# Recognizing a phosphatase surface with a helical minibinder

A surface that mixes exposed hydrocarbon with charges of both signs poses a difficult problem: a partner must cover the nonpolar groups without leaving polar ones stripped of water and unpaired. The site considered here, on a phosphotyrosine protein phosphatase I domain-containing protein from a Caldilineaceae bacterium, includes a loop tryptophan, a helix bearing both aliphatic and acidic side chains, and scattered arginines.

Target sequence: MPSILIVCTANQCRSPLGEALLRQLLQADAKGADWQVESAGTWATNGRSAHPDMCIAAEESGLDLYQHQARNVDAISLEQYNLILTMEQSHKEALQIEFPSIRNRVFLLSEMLGVTYDIPDPIGGPLDDYRATVRELKRLLQLSLPRIIELTQST

Starting minibinder, 65 residues: MTRRQRTFFRFIRGEAERQLRKLYKKLKEAAGLEPDEEEMDEFVEAGLEFFEKNPEALKDLFSSF

Modelled complex:
Amino acid sequence: MPSILIVCTANQCRSPLGEALLRQLLQADAKGADWQVESAGTWATNGRSAHPDMCIAAEESGLDLYQHQARNVDAISLEQYNLILTMEQSHKEALQIEFPSIRNRVFLLSEMLGVTYDIPDPIGGPLDDYRATVRELKRLLQLSLPRIIELTQST
Amino acid sequence: MTRRQRTFFRFIRGEAERQLRKLYKKLKEAAGLEPDEEEMDEFVEAGLEFFEKNPEALKDLFSSF
Repeated sequence: MPSILIVCTANQCRSPLGEALLRQLLQADAKGADWQVESAGTWATNGRSAHPDMCIAAEESGLDLYQHQARNVDAISLEQYNLILTMEQSHKEALQIEFPSIRNRVFLLSEMLGVTYDIPDPIGGPLDDYRATVRELKRLLQLSLPRIIELTQST
Repeated sequence: MTRRQRTFFRFIRGEAERQLRKLYKKLKEAAGLEPDEEEMDEFVEAGLEFFEKNPEALKDLFSSF
């Protein structure tokens, strides 16, 4: 069964949100409905919940992050995933150096649209920064879905 | 710091710097004080040095704001 991993730093804001959004989009798609979507962090504390403000902002868009449990990339087998999508270029590069066997499966999320930009971490900011993150990831993943499906099937 | 943590810290240093700047500004705002660029730079440098020596504490910077 195809599987996709979403990666940010702490696995408490951007990547749990991206996981929930991508899972929702795939469930509505004929090809990806049964695919697994998970998330992890490059510098995460295992077992931590999603950030409360991220949960609030996601809930305003019908997404439930309250059951999320953070995982560090060291706590999982990265080789199980067909595609790994990162929020920042620095995440991509760090993973490629430390896990050579999966280097060809790692992409910056914006690369799905043929561009390169990072998704900033809302942590430390006001609630509106979390809302802006929901809007941007929703837009980006909707537009990226065809390329995400294509890459997942070819790996 | 392990070899993997050292590599990840190198790539995450810019993000850590940005979060330390946010923290500095929040502390100044809470105290009713104006931010100072030189003081902020010193705060950030001290914070980065602290996290190089205490890498587990860096997880709190990215998760507990």

All structures and outcomes described here are computed from models of the interface, not measured. Each mutant is compared with its parent, the best design up to that point, and all substitutions are in the binder.

## 1. Phe11Met/Glu15Lys

The Phe11Met/Glu15Lys mutant is predicted to underperform the parent by a wide margin. In the binder's first helix, Phe11 lies against target Ser90, Glu93, Ala94 and Ile97, while Glu15 hydrogen-bonds to target Thr9 and pairs with Arg14. The mutant cannot be placed reliably. Lysine may repel that arginine, and methionine lacks the ring's broad face, but the two effects cannot be separated. The parent stays.

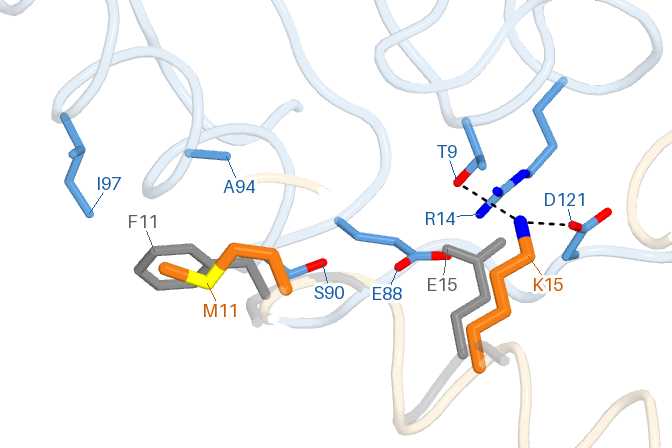
Glu15Lys and Phe11Met, with old side chains gray, new ones orange, and target residues including Thr9, Arg14 and Ile97 blue. Throughout, dashed lines are the polar contacts of just the one model drawn; the discussion ignores those that don't recur across predictions.

## 2. Arg4Lys/Phe9Arg/Phe11Tyr

Arg4Lys/Phe9Arg/Phe11Tyr sharply reduces predicted target engagement and is discarded. The parent's Arg4 forms salt bridges with target Asp74 and Glu98, and its Phe9 rests on target Trp43. No dependable complex emerges for the mutant. A shorter cation at position 4, a charge replacing the ring at 9, or the added hydroxyl at 11 could each contribute.

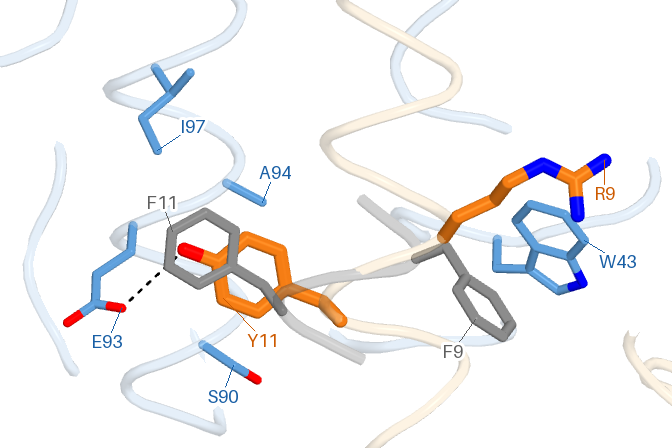
Phe11Tyr and Phe9Arg with target Trp43, Ser90, Glu93, Ala94 and Ile97.

## 3. Phe11Tyr/Ile12Ala

Applied to the parent, Phe11Tyr/Ile12Ala favors predicted binding, and both substitutions are carried forward. Binder Tyr11 keeps the phenylalanine's neighbors, although its backbone hydrogen bond to target Ser90 disappears, and Ala12 still touches target Trp43.

Binder Phe8 gains a backbone hydrogen bond to Trp43 and exchanges target Val73 for Leu95 and Phe99, while binder Gln5 and Lys22 lose some packing. The smaller alanine may let the helix settle differently, though neither substitution is isolated. Tyrosine is evidently acceptable here, which shifts suspicion in mutant 2 toward positions 4 and 9.

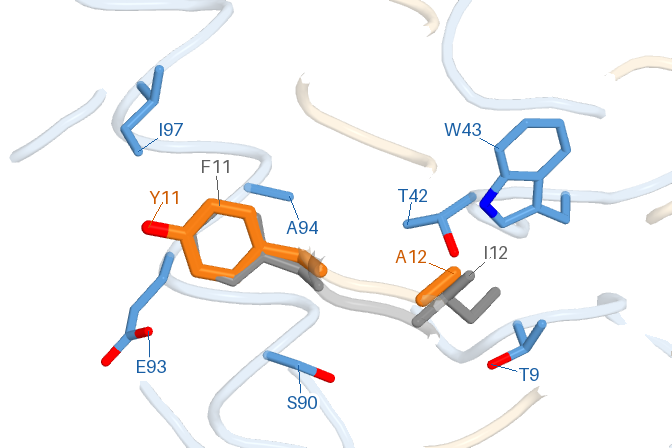
Phe11Tyr and Ile12Ala amid target residues including Trp43, Ser90 and Ile97.

## 4. Glu15Asp/Lys26Ala/Leu58Phe

Against the parent, Glu15Asp/Lys26Ala/Leu58Phe is computed to be far weaker and is dropped. Its position on the target is uncertain. Aspartate preserves the charge of binder Glu15 but, being one methylene shorter, may fall short of target Thr9 and Arg14. The other substitutions disturb binder Lys26, which meets target Gly124, and binder Leu58, which meets target Trp43 from the third helix.

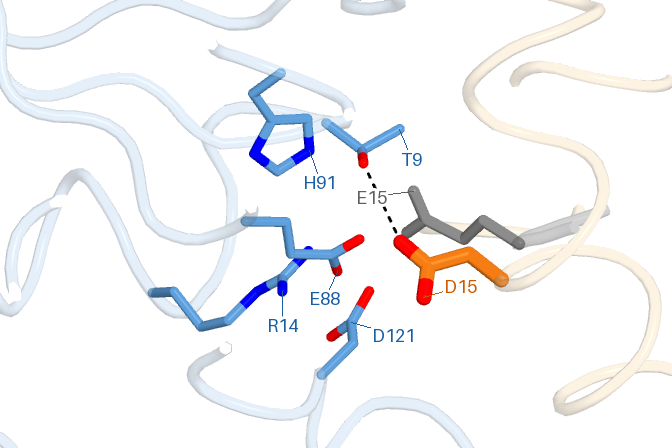
Glu15Asp with target Thr9, Arg14, Glu88, His91 and Asp121.

## 5. Arg4Asp/Gln19Asn/Leu58Phe

For Arg4Asp/Gln19Asn/Leu58Phe, modelled binding is much weaker than that of the parent, which is retained. No trustworthy arrangement is found. Aspartate at binder position 4 would face target Asp74 and Glu98, plausibly turning attraction into repulsion. Binder Gln19 only grazes the target and has little to lose, but Leu58Phe remains a possible contributor.

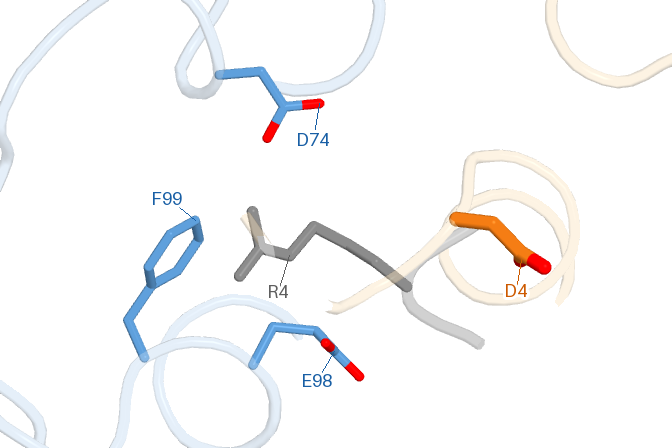
Arg4Asp, laid onto the parent's pose, beside target Asp74, Glu98 and Phe99.

## 6. Arg3His/Gln5Met/Phe62Tyr

With Arg3His/Gln5Met/Phe62Tyr, the binder is expected to grip the target far worse, so the parent stands. There, binder Arg3 pairs with target Glu98, binder Gln5 skims target Trp43, and binder Phe62 sits against target Thr9 and Trp43. The mutant has no well-defined binding mode. A mostly neutral histidine may forfeit the ion pair, or the tyrosine hydroxyl may be buried without a partner.

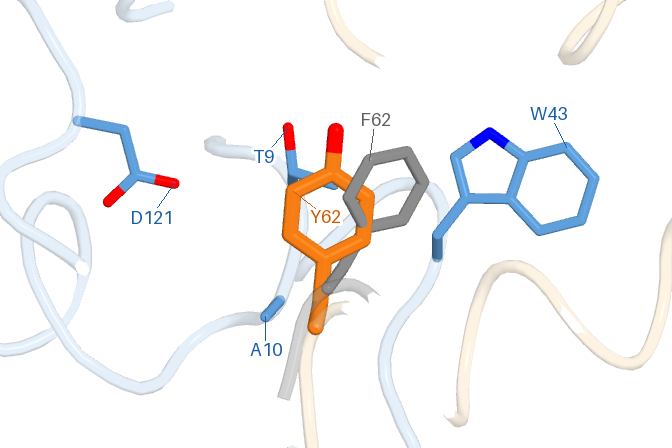
Phe62Tyr with target Thr9, Ala10, Trp43 and Asp121.

## 7. Arg4Ser/Phe8Ile/Ser63Thr

The Arg4Ser/Phe8Ile/Ser63Thr mutant falls far below the parent in the prediction and is set aside. Binder Phe8 normally lies between the target's Trp43 loop and the stretch from Ala94 to Phe99, a space that branched isoleucine may fill poorly. Serine cannot form the salt bridges of binder Arg4, and threonine may perturb the hydrogen bonds from binder Ser63 to target Gln12 and Arg48. Without a credible mutant complex, these remain inferences.

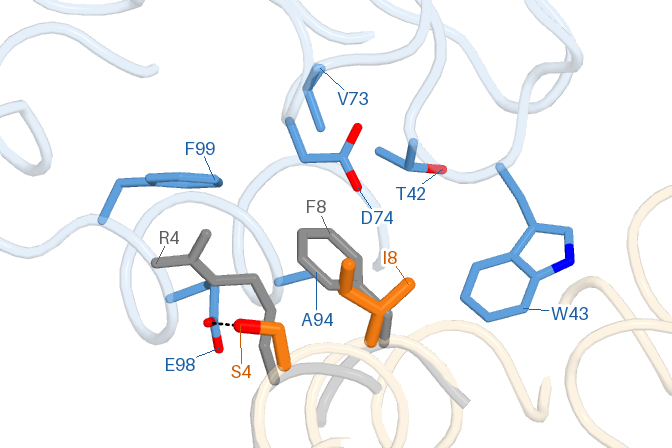
Phe8Ile and Arg4Ser among target residues including Trp43, Asp74, Glu98 and Phe99.

## 8. Gln19Lys/Glu37Pro/Glu45Ala

Gln19Lys/Glu37Pro/Glu45Ala improves predicted target engagement and becomes the parent. Where glutamine scarcely reaches the surface, binder Lys19 forms a salt bridge with target Asp121 and leans on Ile123. Binder Lys22 also regains contact with target Gly124. The new ion pair is an appealing explanation, but the second-helix substitutions, although they make no lasting target contact, remove negative charge and could act indirectly.

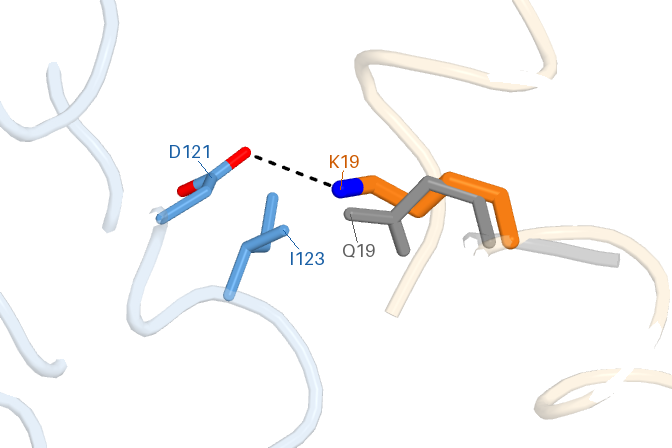
Gln19Lys beside target Asp121 and Ile123.

## 9. Thr2Ser/Lys26Arg

Applied to the parent, Thr2Ser/Lys26Arg is roughly neutral for predicted binding and is not adopted. Binder position 2 has no persistent target contact with either side chain. Binder Lys26 only brushes target Gly124 in this parent, so the loss of that contact with arginine appears to cost little.

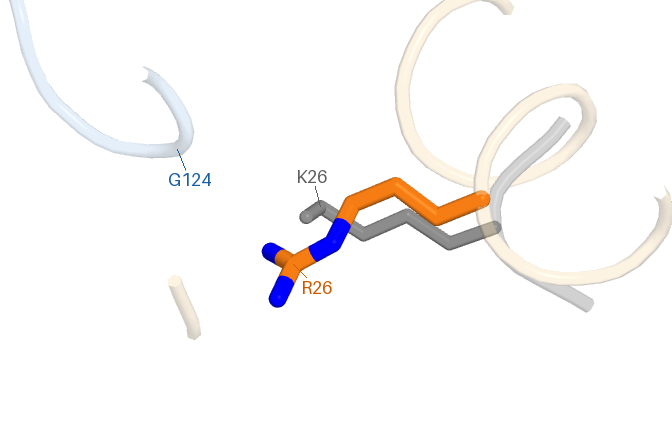
Lys26Arg with target Gly124.

## 10. Arg4Asp/Phe8Met/Glu15Val

Compared with the parent, Arg4Asp/Phe8Met/Glu15Val is modelled as much weaker and is rejected. The binder loses at once the cation facing target Glu98, the ring beside target Trp43 and the carboxylate paired with target Arg14. No convincing placement remains, and the penalty cannot be apportioned.

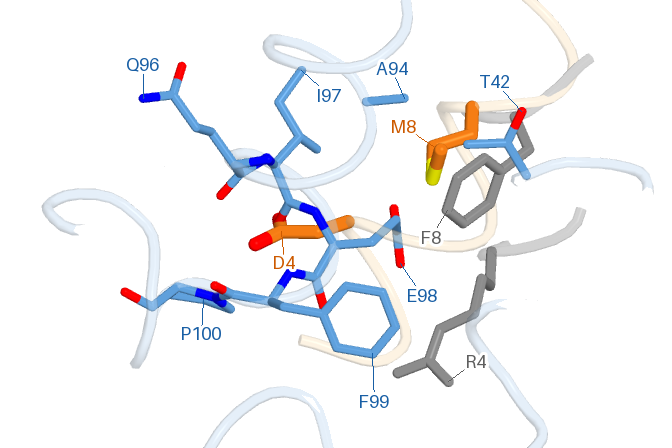
Phe8Met and Arg4Asp, laid onto the parent's pose, with target residues including Thr42, Ala94, Glu98 and Phe99.

## 11. Arg10Phe/Lys19Arg/Met40Glu

The predicted binding of Arg10Phe/Lys19Arg/Met40Glu is stronger than that of the parent, and all three substitutions are kept. Binder Arg19 maintains the salt bridge to target Asp121 but no longer rests on Ile123, and binder Lys22 leaves target Gly124. Neither Phe10 nor Glu40 of the binder holds a target contact. A guanidinium group may suit the carboxylate better, but the contacts do not explain the gain.

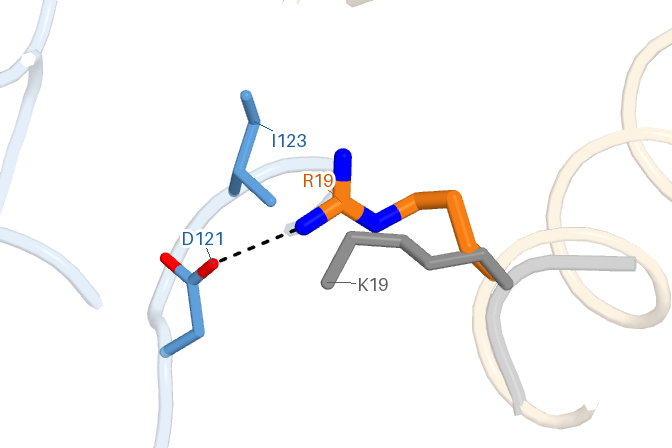
Lys19Arg beside target Asp121 and Ile123.

## 12. Thr7Val/Arg19Lys/Leu58Ile

With Thr7Val/Arg19Lys/Leu58Ile, the binder is predicted to hold the target less well, and the parent stays. Binder Val7 covers target Ile97 and Glu98 as threonine does, but lacks the hydroxyl that bonds to Glu98. Binder Lys19 still pairs with target Asp121, and binder Ile58 still meets target Trp43, although Ala12 loses touch with that ring. The missing hydrogen bond is a plausible cost, though it is not tested alone.

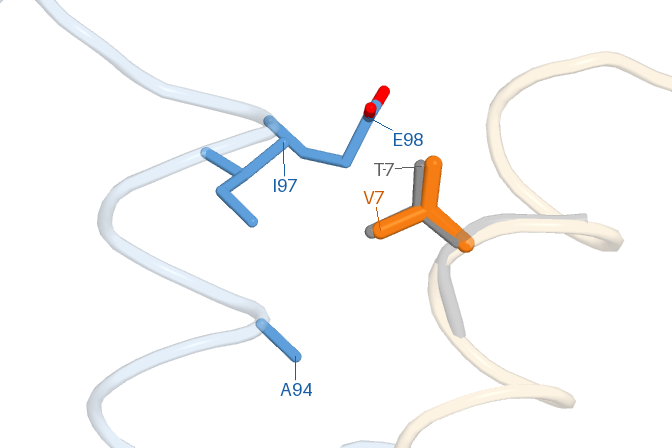
Thr7Val with target Ala94, Ile97 and Glu98.

## 13. Arg19Asp/Lys22Ile

The Arg19Asp/Lys22Ile mutant is computed to underperform the parent and is not kept. Charge reversal at binder position 19 removes the salt bridge to target Asp121. Binder Ile22 touches target Gly124 but cannot replace the lysine's hydrogen bond to the backbone of target Ile123. A new bond from binder Arg4 to the backbone of target Glu98 apparently fails to compensate.

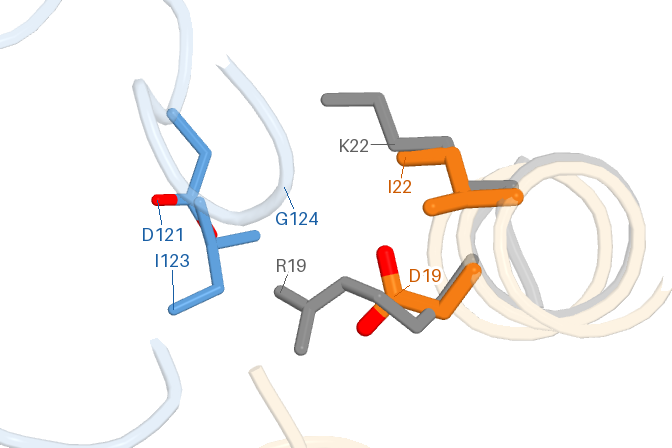
Lys22Ile and Arg19Asp with target Asp121, Ile123 and Gly124.

## 14. Phe9His/Glu15Asp/Asp60Asn

Phe9His/Glu15Asp/Asp60Asn greatly reduces modelled target engagement and is discarded. The complex is too uncertain to interpret. In the parent, binder Phe9 makes only glancing contact with target Trp43, whereas binder Asp60 pairs with target Arg48. Glu15Asp has now accompanied a large loss with different companions, strengthening the inference that side-chain length matters at position 15.

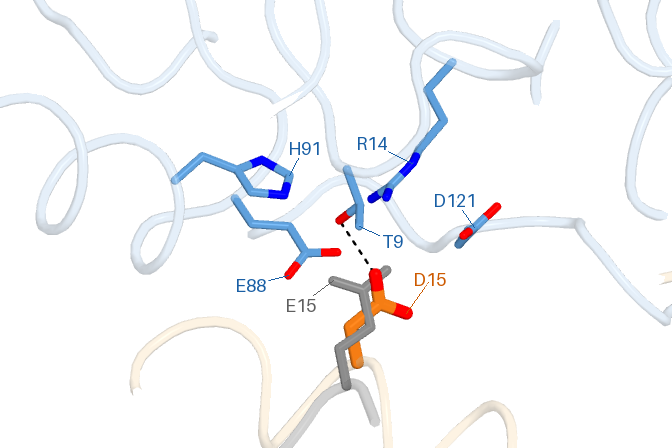
Glu15Asp amid target Thr9, Arg14, Glu88, His91 and Asp121.

## 15. Tyr11Gln/Glu15Leu

Introduced into the parent, Tyr11Gln/Glu15Leu strongly disfavors predicted binding and is dropped. Binder Gln11 hydrogen-bonds to target Thr42, Ser90 and His91 but abandons Glu93, Ala94 and Ile97. Binder Leu15 lies against target Glu88, with no bond to Thr9 or Arg14. The backbone hydrogen bonds of binder Phe8 and Phe65 also vanish.

The parent's Glu15 sits close to the like charges of target Glu88 and Asp121. Relieving that repulsion and adding hydrogen bonds nearby seems insufficient to offset the lost ion pair and aromatic cover.

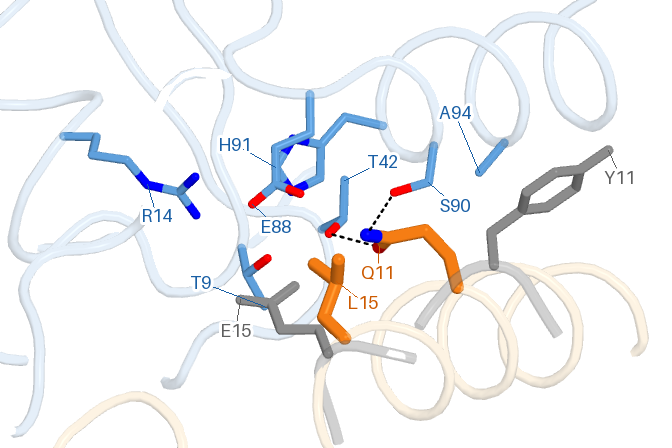
Tyr11Gln and Glu15Leu with target residues including Arg14, Thr42, Glu88, Ser90 and His91.

## 16. Arg4Ser/Leu58Phe

Set against the parent, Arg4Ser/Leu58Phe is predicted to be weaker and is not adopted. Binder Ser4 replaces the salt bridge to target Glu98 with a hydrogen bond and no longer reaches Phe99. Binder Phe58 stays on target Trp43, which gains binder Gln5 and Pro55 as neighbors but loses Ala12. Farther along, binder Arg19 and Lys22 lose their respective bonds to target Asp121 and Ile123, with Arg19 taking up the Ile123 backbone instead.

The binder thus appears to shift. Since a defined complex survives, neither substitution alone is likely to explain the large losses in mutants 4, 5 and 7, although their parent differs.

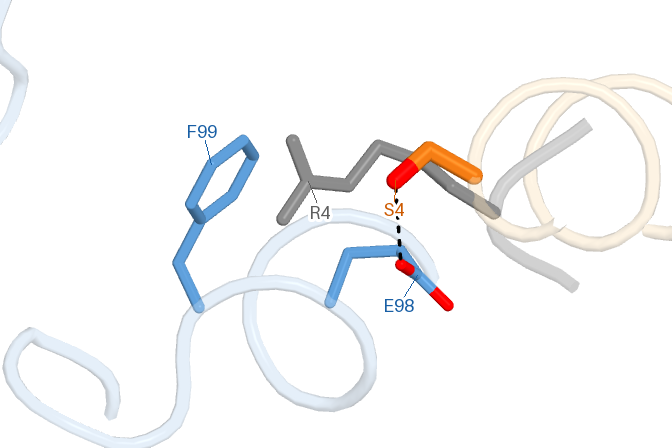
Arg4Ser beside target Glu98 and Phe99.

## 17. Gln5Glu/Lys26Met/Asp60Leu

With Gln5Glu/Lys26Met/Asp60Leu, the expected grip on the target is poorer, and the parent is retained. Binder Leu60 cannot form the salt bridge to target Arg48, and binder Ser63 no longer lies against that arginine. Binder Met26 loses target Gly124, while position 5 remains marginal. Loosening around Arg48 is a reasonable explanation, though not the only one.

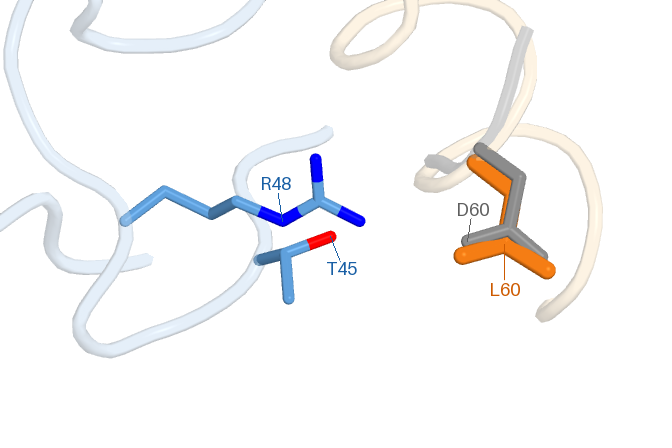
Asp60Leu with target Thr45 and Arg48.

## What the site asks of a binder

The best design is mutant 11, which is predicted to bind far better than the start and carries Arg10Phe/Phe11Tyr/Ile12Ala/Gln19Arg/Glu37Pro/Met40Glu/Glu45Ala.

Final sequence: MTRRQRTFFFYARGEAERRLRKLYKKLKEAAGLEPDPEEEDEFVAAGLEFFEKNPEALKDLFSSF

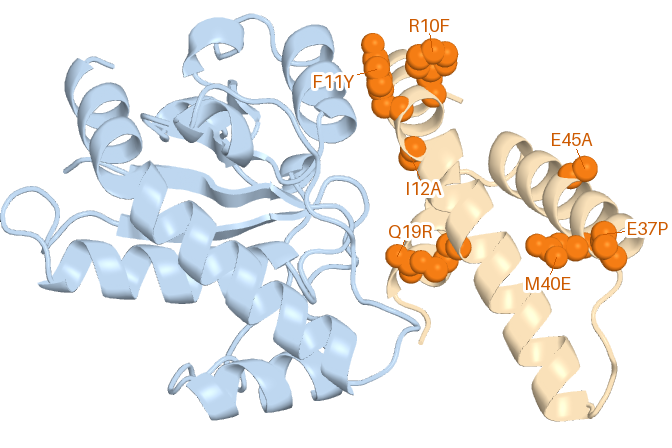
The final complex, with the target pale blue, the binder pale orange and side chains that differ from the start as orange spheres.

Because substitutions always come in groups, preferences at single positions are inferences. The predictions favor a nonpolar center, with binder Phe8 between the target's tryptophan loop and neighboring helix, and an aromatic ring at binder position 11 over target Ala94 and Ile97. A small Ala12, together with Leu58 and Phe62, completes the binder's cover of target Trp43.

Around this center, they favor complementary polar groups with sufficient reach. Binder Arg3, Arg4 and the Thr7 hydroxyl meet target Glu98, and binder Glu15 meets target Thr9 and Arg14. A cation at binder position 19 pairs with target Asp121, binder Lys22 bonds to the nearby target backbone, and binder Asp60 pairs with target Arg48.

The changes to avoid, by these predictions, are shortening Glu15 or removing its negative charge, replacing Arg4, stripping the rings from positions 8 and 11, and placing acids at 4 or 19 opposite the target's own carboxylates. Exchanging the polar groups at 7, 22 or 60 for hydrocarbon also accompanies weaker modelled binding.